The target is a transcriptional repressor from Deinococcus.

Target sequence: MTMVRNTRQRQAVLQALQTTRSHPDAASIHKAVRQDLPSISLGTVYRTLDALVAGGLAVTIERAGQATRYDFRRDDHHHHAVCRSCGAIFDLEVKDAPHLPPSQLPSGFQVADVRLEVHGFCAECQ

Starting minibinder: VTKEEALRLVEKLKRKFAEIGVKVKFISPKHYEGMTAEEIIKLEIDDVKNFDYDEIIDATPEQRRRAEEYLKERLKELEELLRRARSQ

Predicted complex (target, then binder):
């Protein structure tokens, strides 16, 4: 995903994968994205999904005789607590990170990652 | 039309883009493993018909023009191959 040119088509594929709790195949993602982008090719969907897997943002689920399924990697290692007094940073293990509905985002905003950060005072800075 | 014939045409067309020097990502070959010849041809036709020309970045005007001419030629070849596949 690093230097991949960010197009409206690629953003739509990423968003469709991010917002589902199912493990869709490429055809299912293509069908969902076509509702807003009728001209998107299935080839673009495959290329975008391959890039997400190569970039570590998605994983494949392979079963013999079935189409490849994709799961967006939700990584809670991105969550931190920060002490406002001493600046210490603690890793948080957050099982159920919050999600924002698309209506609470700027128009056309594509969510790539959600990071929870809490600010407070550690035991030593009380 | 066999799957091997469809794949050979796909590969031949990929080589033409390399000769032009235009950087375009092609569909990974692993995705063809579960498809019939007709499905492969339809996928490629869909991809060519709906090709996002903004994906041809860092191309000179001449390279862009040659790529556009080639995609029109590729579409003609793919549509003929589809007709053959359906008549079998």

All structures and outcomes here are a model's predictions, plausible but never checked by experiment.

## Round 1

Ile27→Glu + Asp52→Glu was predicted to weaken binding greatly, and left no reliable pose. The binder's loop residue Ile27 had rested against target Gly43 and Tyr46, whereas Asp52 only grazed target Arg5 and Gln9. Putting a charge on that glycine and aromatic surface was the likelier problem, though the changes were not separated.

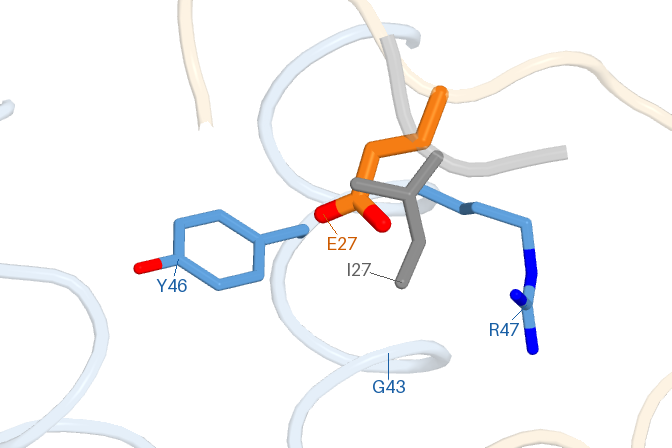
Ile27→Glu overlaid on the earlier pose near target Gly43, Tyr46 and Arg47, with the old side chain gray, the new one orange and target residues blue. Each close-up shows one of several predicted models, with close polar atoms joined by dashes; the text counts only contacts that most of the models share.

## Round 2

The Phe26→Trp + Gly34→His variant was expected to gain affinity, and became the incumbent. Both positions lay in binder loops. Trp26 brushed target Arg47 just as phenylalanine had, but His34 reached target Gln66 and Ala67, where glycine had made no lasting contact. That added surface plausibly explained the gain, although tryptophan may have contributed.

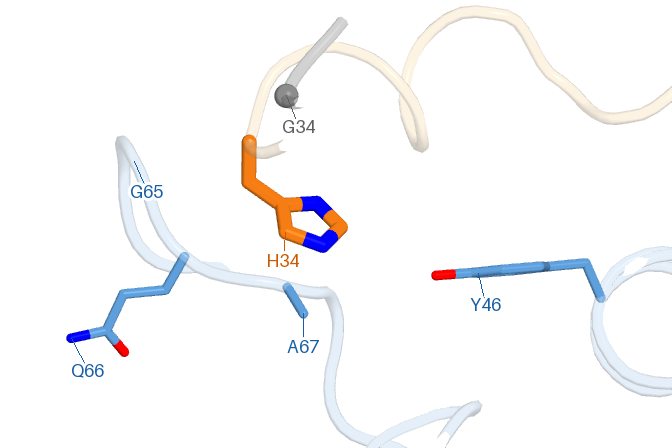
Gly34→His beside target Tyr46, Gln66 and Ala67.

## Round 3

His34→Asn + Leu43→Asp + Asp54→Leu came out far behind the incumbent in the model, with no dependable pose. Leu43, on the binder's third helix, had lain against target Leu42 and Tyr46, and burying a carboxylate there would be costly. The variant also gave up the histidine ring beside target Gln66 and Ala67, and an acid near target Arg5, so the blame could have been shared.

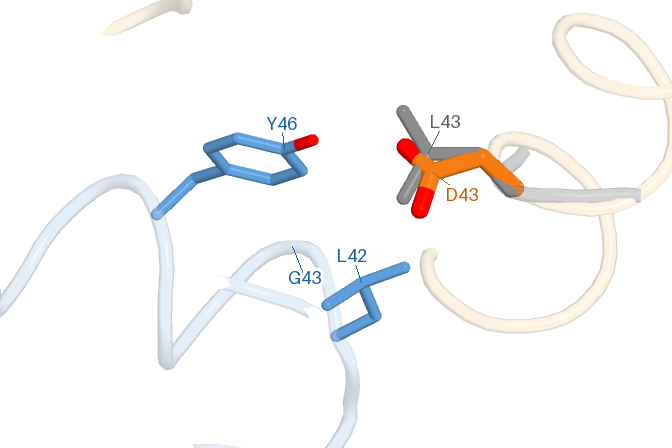
Leu43→Asp overlaid on the earlier pose near target Leu42, Gly43 and Tyr46.

## Round 4

For Asp47→Gly + Asp52→Glu + Asp54→Gly, the forecast was severe impairment, and the binder could not be placed with confidence. Its Asp47 had hydrogen-bonded to target Ser41 and formed a salt bridge with target Arg47. Glycine could do neither and tends to loosen a helix. The loop changes may also have disturbed Asp52's salt bridge to target Arg5.

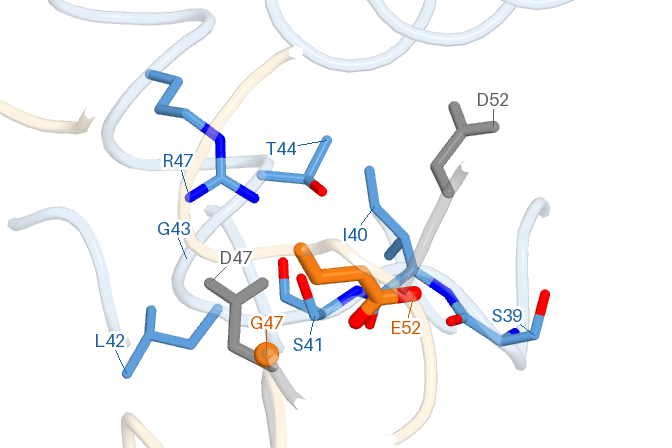
Asp52→Glu + Asp47→Gly overlaid on the earlier pose near target Ser41, Thr44 and Arg47.

## Round 5

With Ile27→Val + Lys42→Glu + Ile56→Leu, predicted affinity rose, and all three changes were carried forward. The smaller Val27 preserved the nonpolar contact with target Gly43 and Tyr46. Position 42 in the third helix and position 56 in a loop had no steady contact with the target before or after, so the contacts did not explain the gain.

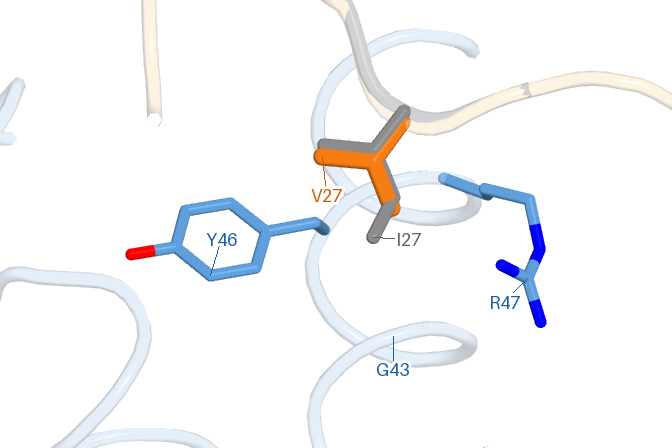
Ile27→Val beside target Gly43, Tyr46 and Arg47.

## Round 6

Lys25→Pro + Glu33→Ser + Arg74→Asn left modelled binding about as it was, and the incumbent stayed. Pro25 settled against target Arg47, which lysine had only skimmed, while helix positions 33 and 74 remained out of contact. The binder lost Asn50's contact with target Ser41, along with hydrogen bonds from Asp52 to target Gln9 and from Glu55 to target Thr44. These were apparently dispensable, or offset by the proline.

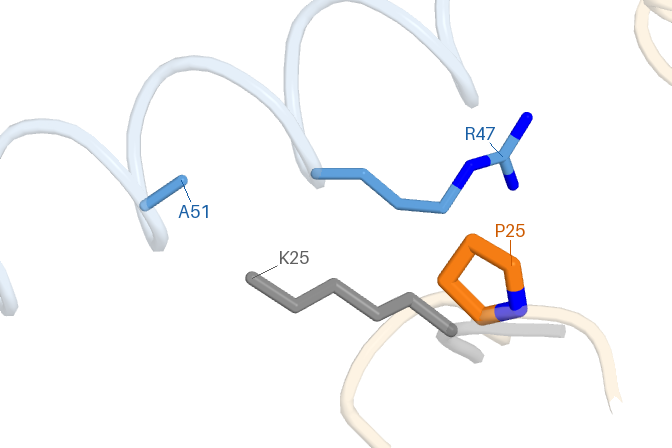
Lys25→Pro beside target Arg47 and Ala51.

## Round 7

The Trp26→Tyr + His34→Leu + Phe51→Gln variant was predicted to lose much of its affinity. Tyr26 still grazed target Arg47, Leu34 shifted from target Gln66 and Ala67 toward Gly65 and Gln66, and Gln51 lost phenylalanine's faint contact with target Arg47. Although Asp52 gained a hydrogen bond to target Thr44, Glu55 lost its bonds to target Thr44 and Arg47. Phe51 may have supported the binder loop that presented Glu55.

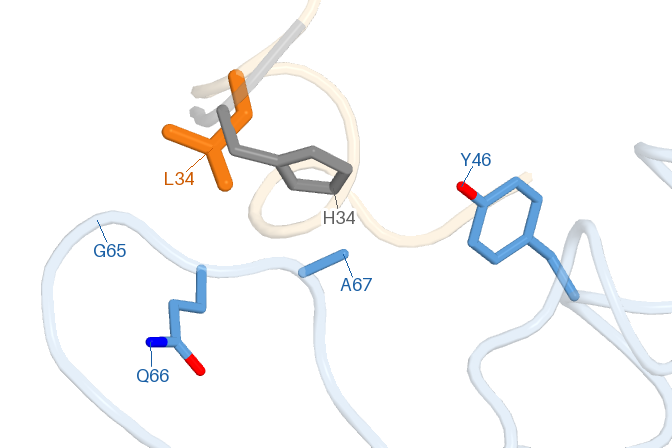
His34→Leu beside target Gly65, Gln66 and Ala67.

## Round 8

Leu43→Thr + Asn50→Asp fell far behind the incumbent in the prediction and yielded no trustworthy pose. Both changes were in the third helix. Threonine, short and polar, probably covered target Leu42 and Tyr46 poorly. Asp50 put a charge where a neutral amide had met target Ser39 and Ser41, which may have added to the cost.

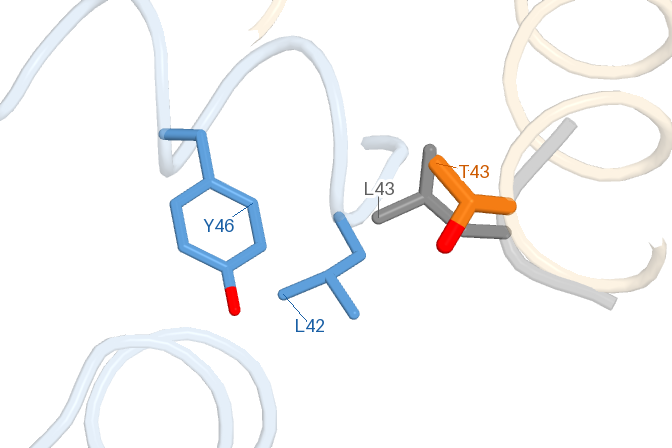
Leu43→Thr overlaid on the earlier pose near target Leu42 and Tyr46.

## Round 9

The computed verdict on Trp26→Tyr + Val27→Ile + His31→Pro was major impairment, without a reliable pose. Ile27 and Tyr26 had each appeared in well-defined complexes, which cast suspicion on the proline. His31, in the binder's second helix, had leaned on target Tyr46 and hydrogen-bonded to target Asp50. Proline could not donate that bond and may have distorted the helix.

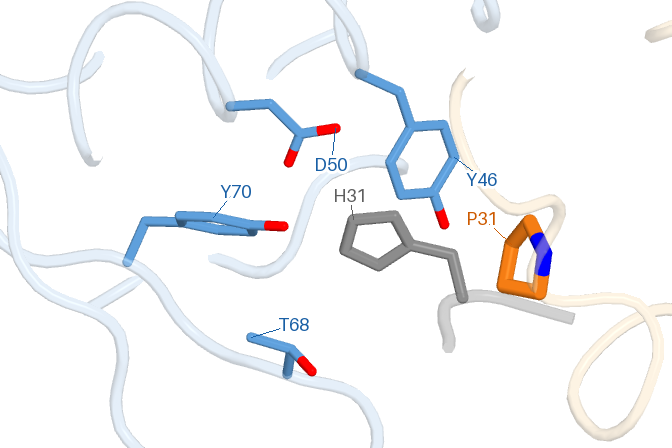
His31→Pro beside target Tyr46, Asp50 and Thr68.

## Round 10

When the binder carried Met35→Tyr + Glu55→Met, its expected affinity fell steeply. In one loop, Tyr35 kept methionine's contact with target Tyr46 and added a hydrogen bond to it, but binder Leu43 lost touch with that ring, perhaps crowded out. In another, neutral Met55 gave up glutamate's hydrogen bond to target Thr44 and salt bridge to target Arg47. Either loss could have outweighed the new bond.

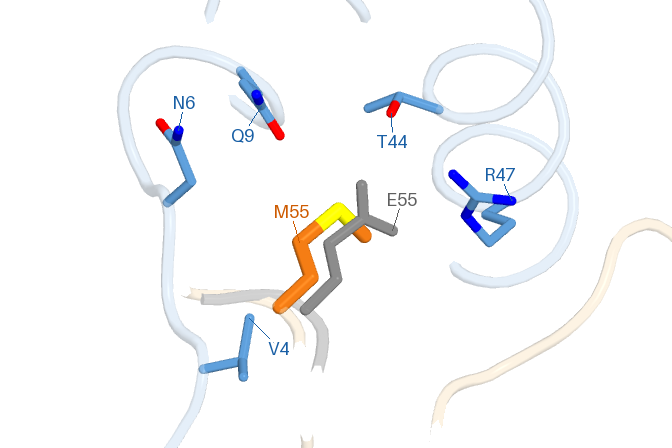
Glu55→Met beside target Gln9, Thr44 and Arg47.

## Round 11

His31→Glu + Asp54→Glu weakened predicted binding sharply. Glu31 stayed against target Tyr46, but hydrogen-bonded to target Thr68 in place of Asp50, whose like charge probably repelled it. Binder Val27 also slipped off target Gly43. The longer Glu54 reached target Thr2 and Arg5, yet this extra contact did not rescue the variant.

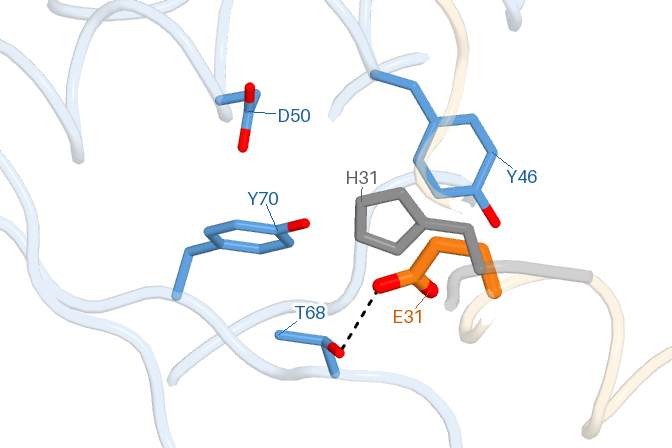
His31→Glu beside target Tyr46, Asp50 and Thr68.

## Round 12

The His34→Tyr + Asp54→Ala variant lost affinity in the model. Tyr34 retained the contact with target Gln66 and Ala67 and added a hydrogen bond to target Tyr46, while Ala54 lost aspartate's light touch on target Arg5 and Asn6. The contacts offered little explanation, though removing an acid near an arginine may have mattered.

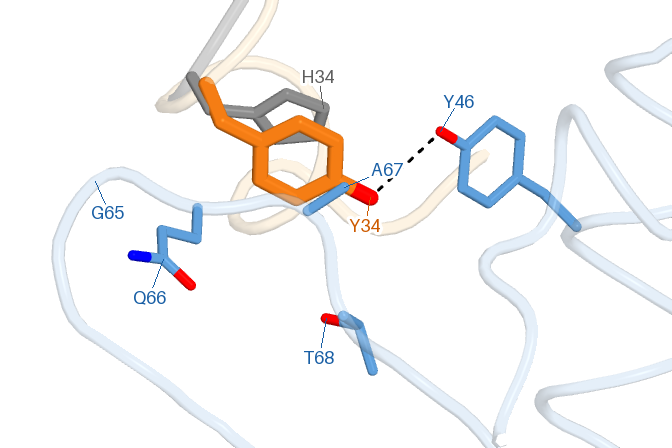
His34→Tyr beside target Tyr46, Gln66 and Ala67.

## Round 13

His34→Ile + Asp46→Gln was predicted to finish far behind the incumbent. Ile34 covered target Gly65, Gln66 and Ala67. In the third helix, Gln46 still touched target Ser41 but lost aspartate's hydrogen bond to the backbone of target Leu42. A short carboxylate is well suited to accepting such a bond, so this was a plausible cause. Neighboring contacts rearranged too, with binder Asn50 leaving target Ser41 and bonding to the Ser39 backbone.

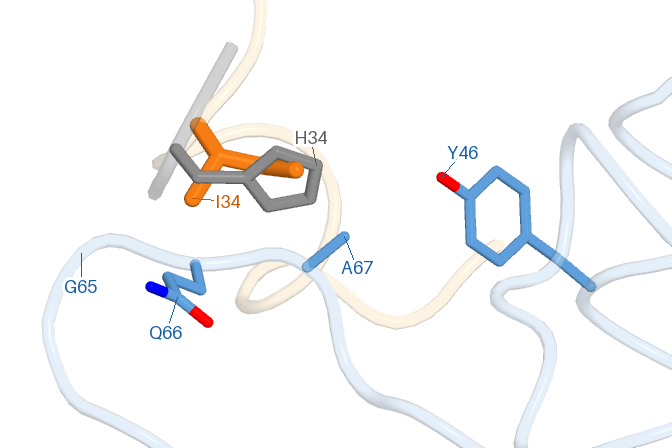
His34→Ile beside target Gly65, Gln66 and Ala67.

## Round 14

For His34→Tyr + Asp47→Asn + Phe51→Tyr, the model indicated heavy impairment and found no convincing pose. Tyr34 had allowed a pose in round 12, which pointed toward the other changes. Asn47 kept roughly the shape of aspartate but lacked the charge for a salt bridge to target Arg47. Tyr51 added a hydroxyl to a ring at the edge of that same arginine and could not be ruled out.

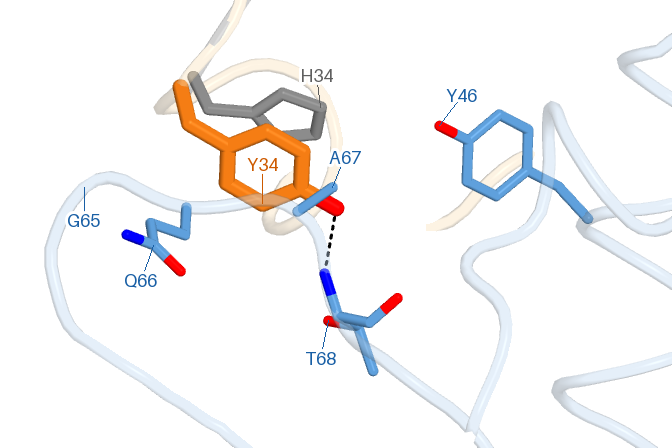
His34→Tyr beside target Tyr46, Gln66 and Ala67.

## Round 15

With Met35→Ile + Asn50→Leu, computed affinity dropped a long way, and the pose became uncertain. Branched isoleucine may not have reproduced flexible methionine's fit against target Tyr46. Leucine, meanwhile, offered no polar group to target Ser39 and Ser41, where asparagine had rested. Neither explanation could be singled out.

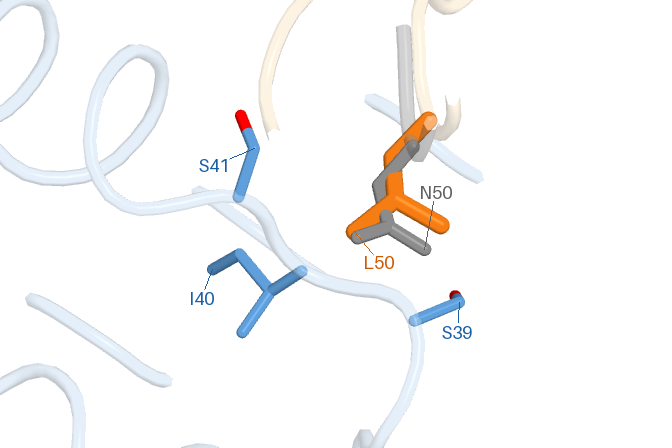
Asn50→Leu beside target Ser39, Ile40 and Ser41.

## Round 16

Lys25→Glu + Asp52→Thr + Asp54→Asn was expected to weaken binding. Glu25 formed a new salt bridge with target Arg5, but Thr52 lost aspartate's hydrogen bond to target Gln9, and Asn54 no longer touched target Arg5 or Asn6. The Gln9 bond had also gone in round 6 without net harm, so stripping negative charge from this binder loop seemed the better explanation.

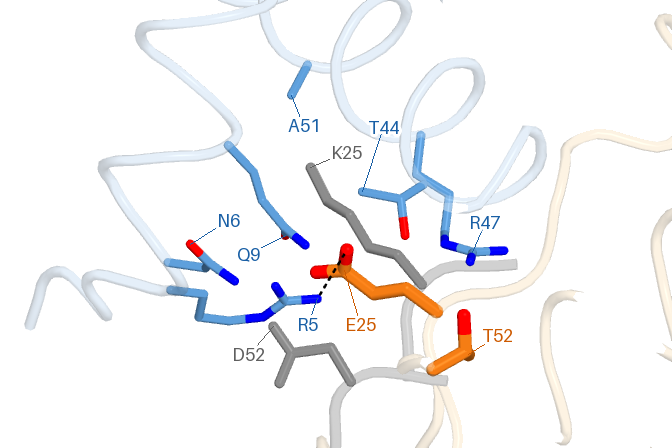
Lys25→Glu + Asp52→Thr near target Arg5, Gln9, Thr44 and Arg47.

## Round 17

The Val24→Phe + Val48→Ile variant gained predicted affinity and became the incumbent. In the binder's loop, Phe24 lay against target Arg47, which valine had not steadily reached. Aromatic rings pair well with arginine's flat, charged end, making this a reasonable source of the gain. Ile48, like valine before it, stayed off the target, though it may have helped the third helix pack.

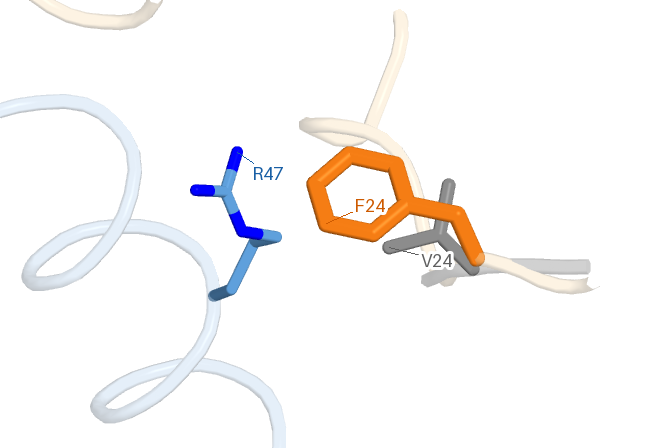
Val24→Phe beside target Arg47.

## Round 18

His34→Arg + Asp52→His + Glu55→Asp placed behind the incumbent in the prediction. Arg34 hydrogen-bonded to target Thr68 and the Gln66 backbone and formed a salt bridge with target Glu62, but binder Lys30 lost its own bridge to that glutamate. His52 moved against target Arg5. The shorter Asp55 also paired with that arginine, abandoning target Thr44 and Arg47. The new bonds seemingly replaced more useful ones.

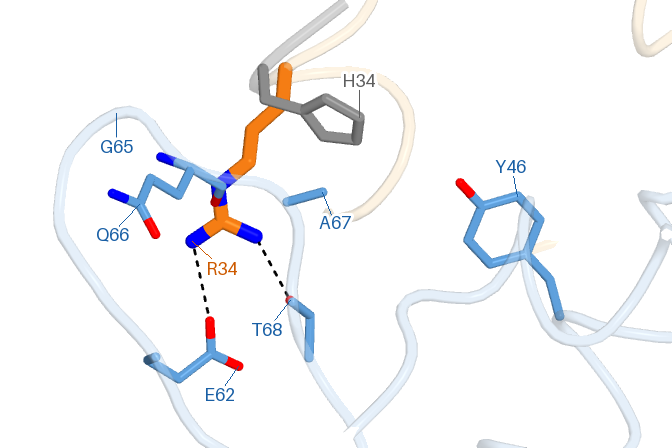
His34→Arg beside target Glu62, Gln66 and Thr68.

## What the predictions favor

The best design came from round 17 and carried Val24→Phe + Phe26→Trp + Ile27→Val + Gly34→His + Lys42→Glu + Val48→Ile + Ile56→Leu. It was predicted to bind far better than the start, with a confidently modelled interface.

Final minibinder: VTKEEALRLVEKLKRKFAEIGVKFKWVSPKHYEHMTAEEIIELEIDDIKNFDYDELIDATPEQRRRAEEYLKERLKELEELLRRARSQ

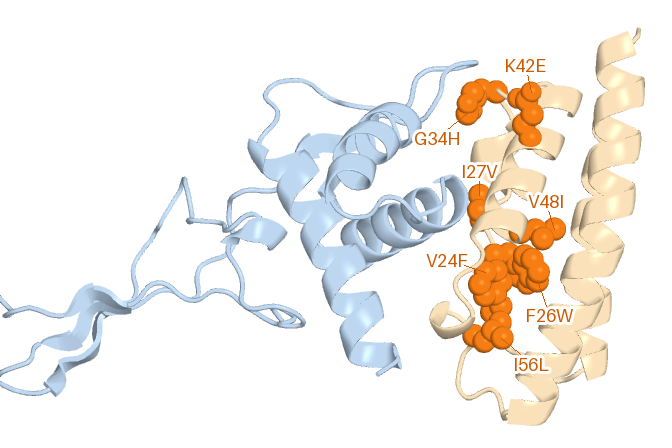
The final complex, with the target pale blue, the binder pale orange and side chains that differ from the start as orange spheres.

Every round combined changes, so the preferences at single positions remained inferences. Around target Leu42, Gly43 and Tyr46, the predictions favored nonpolar cover from binder Val27, Met35 and Leu43. His31 completed that patch with a ring that could also hydrogen-bond to target Asp50.

Target Arg47 was best served by acids at binder positions 47 and 55 and an aromatic ring at 24. Binder Asp47 also bonded to target Ser41, and Glu55 had the length to reach target Thr44. Nearby, the predictions favored a short acid at 46 for the target Leu42 backbone, and neutral, polar Asn50 against target Ser39 and Ser41. At the rim, they favored binder His34 against target Gln66 and Ala67, with Lys30 paired to target Glu62.

The predictions argued against charged or small polar residues at binder positions 27 and 43, proline or an acid at 31, and removing the acids at 46, 47, 52, 54 or 55. New hydrogen bonds and salt bridges were a poor guide by themselves, since several variants gained them and still lost predicted affinity, often while disturbing the contacts around target Tyr46 and Arg47.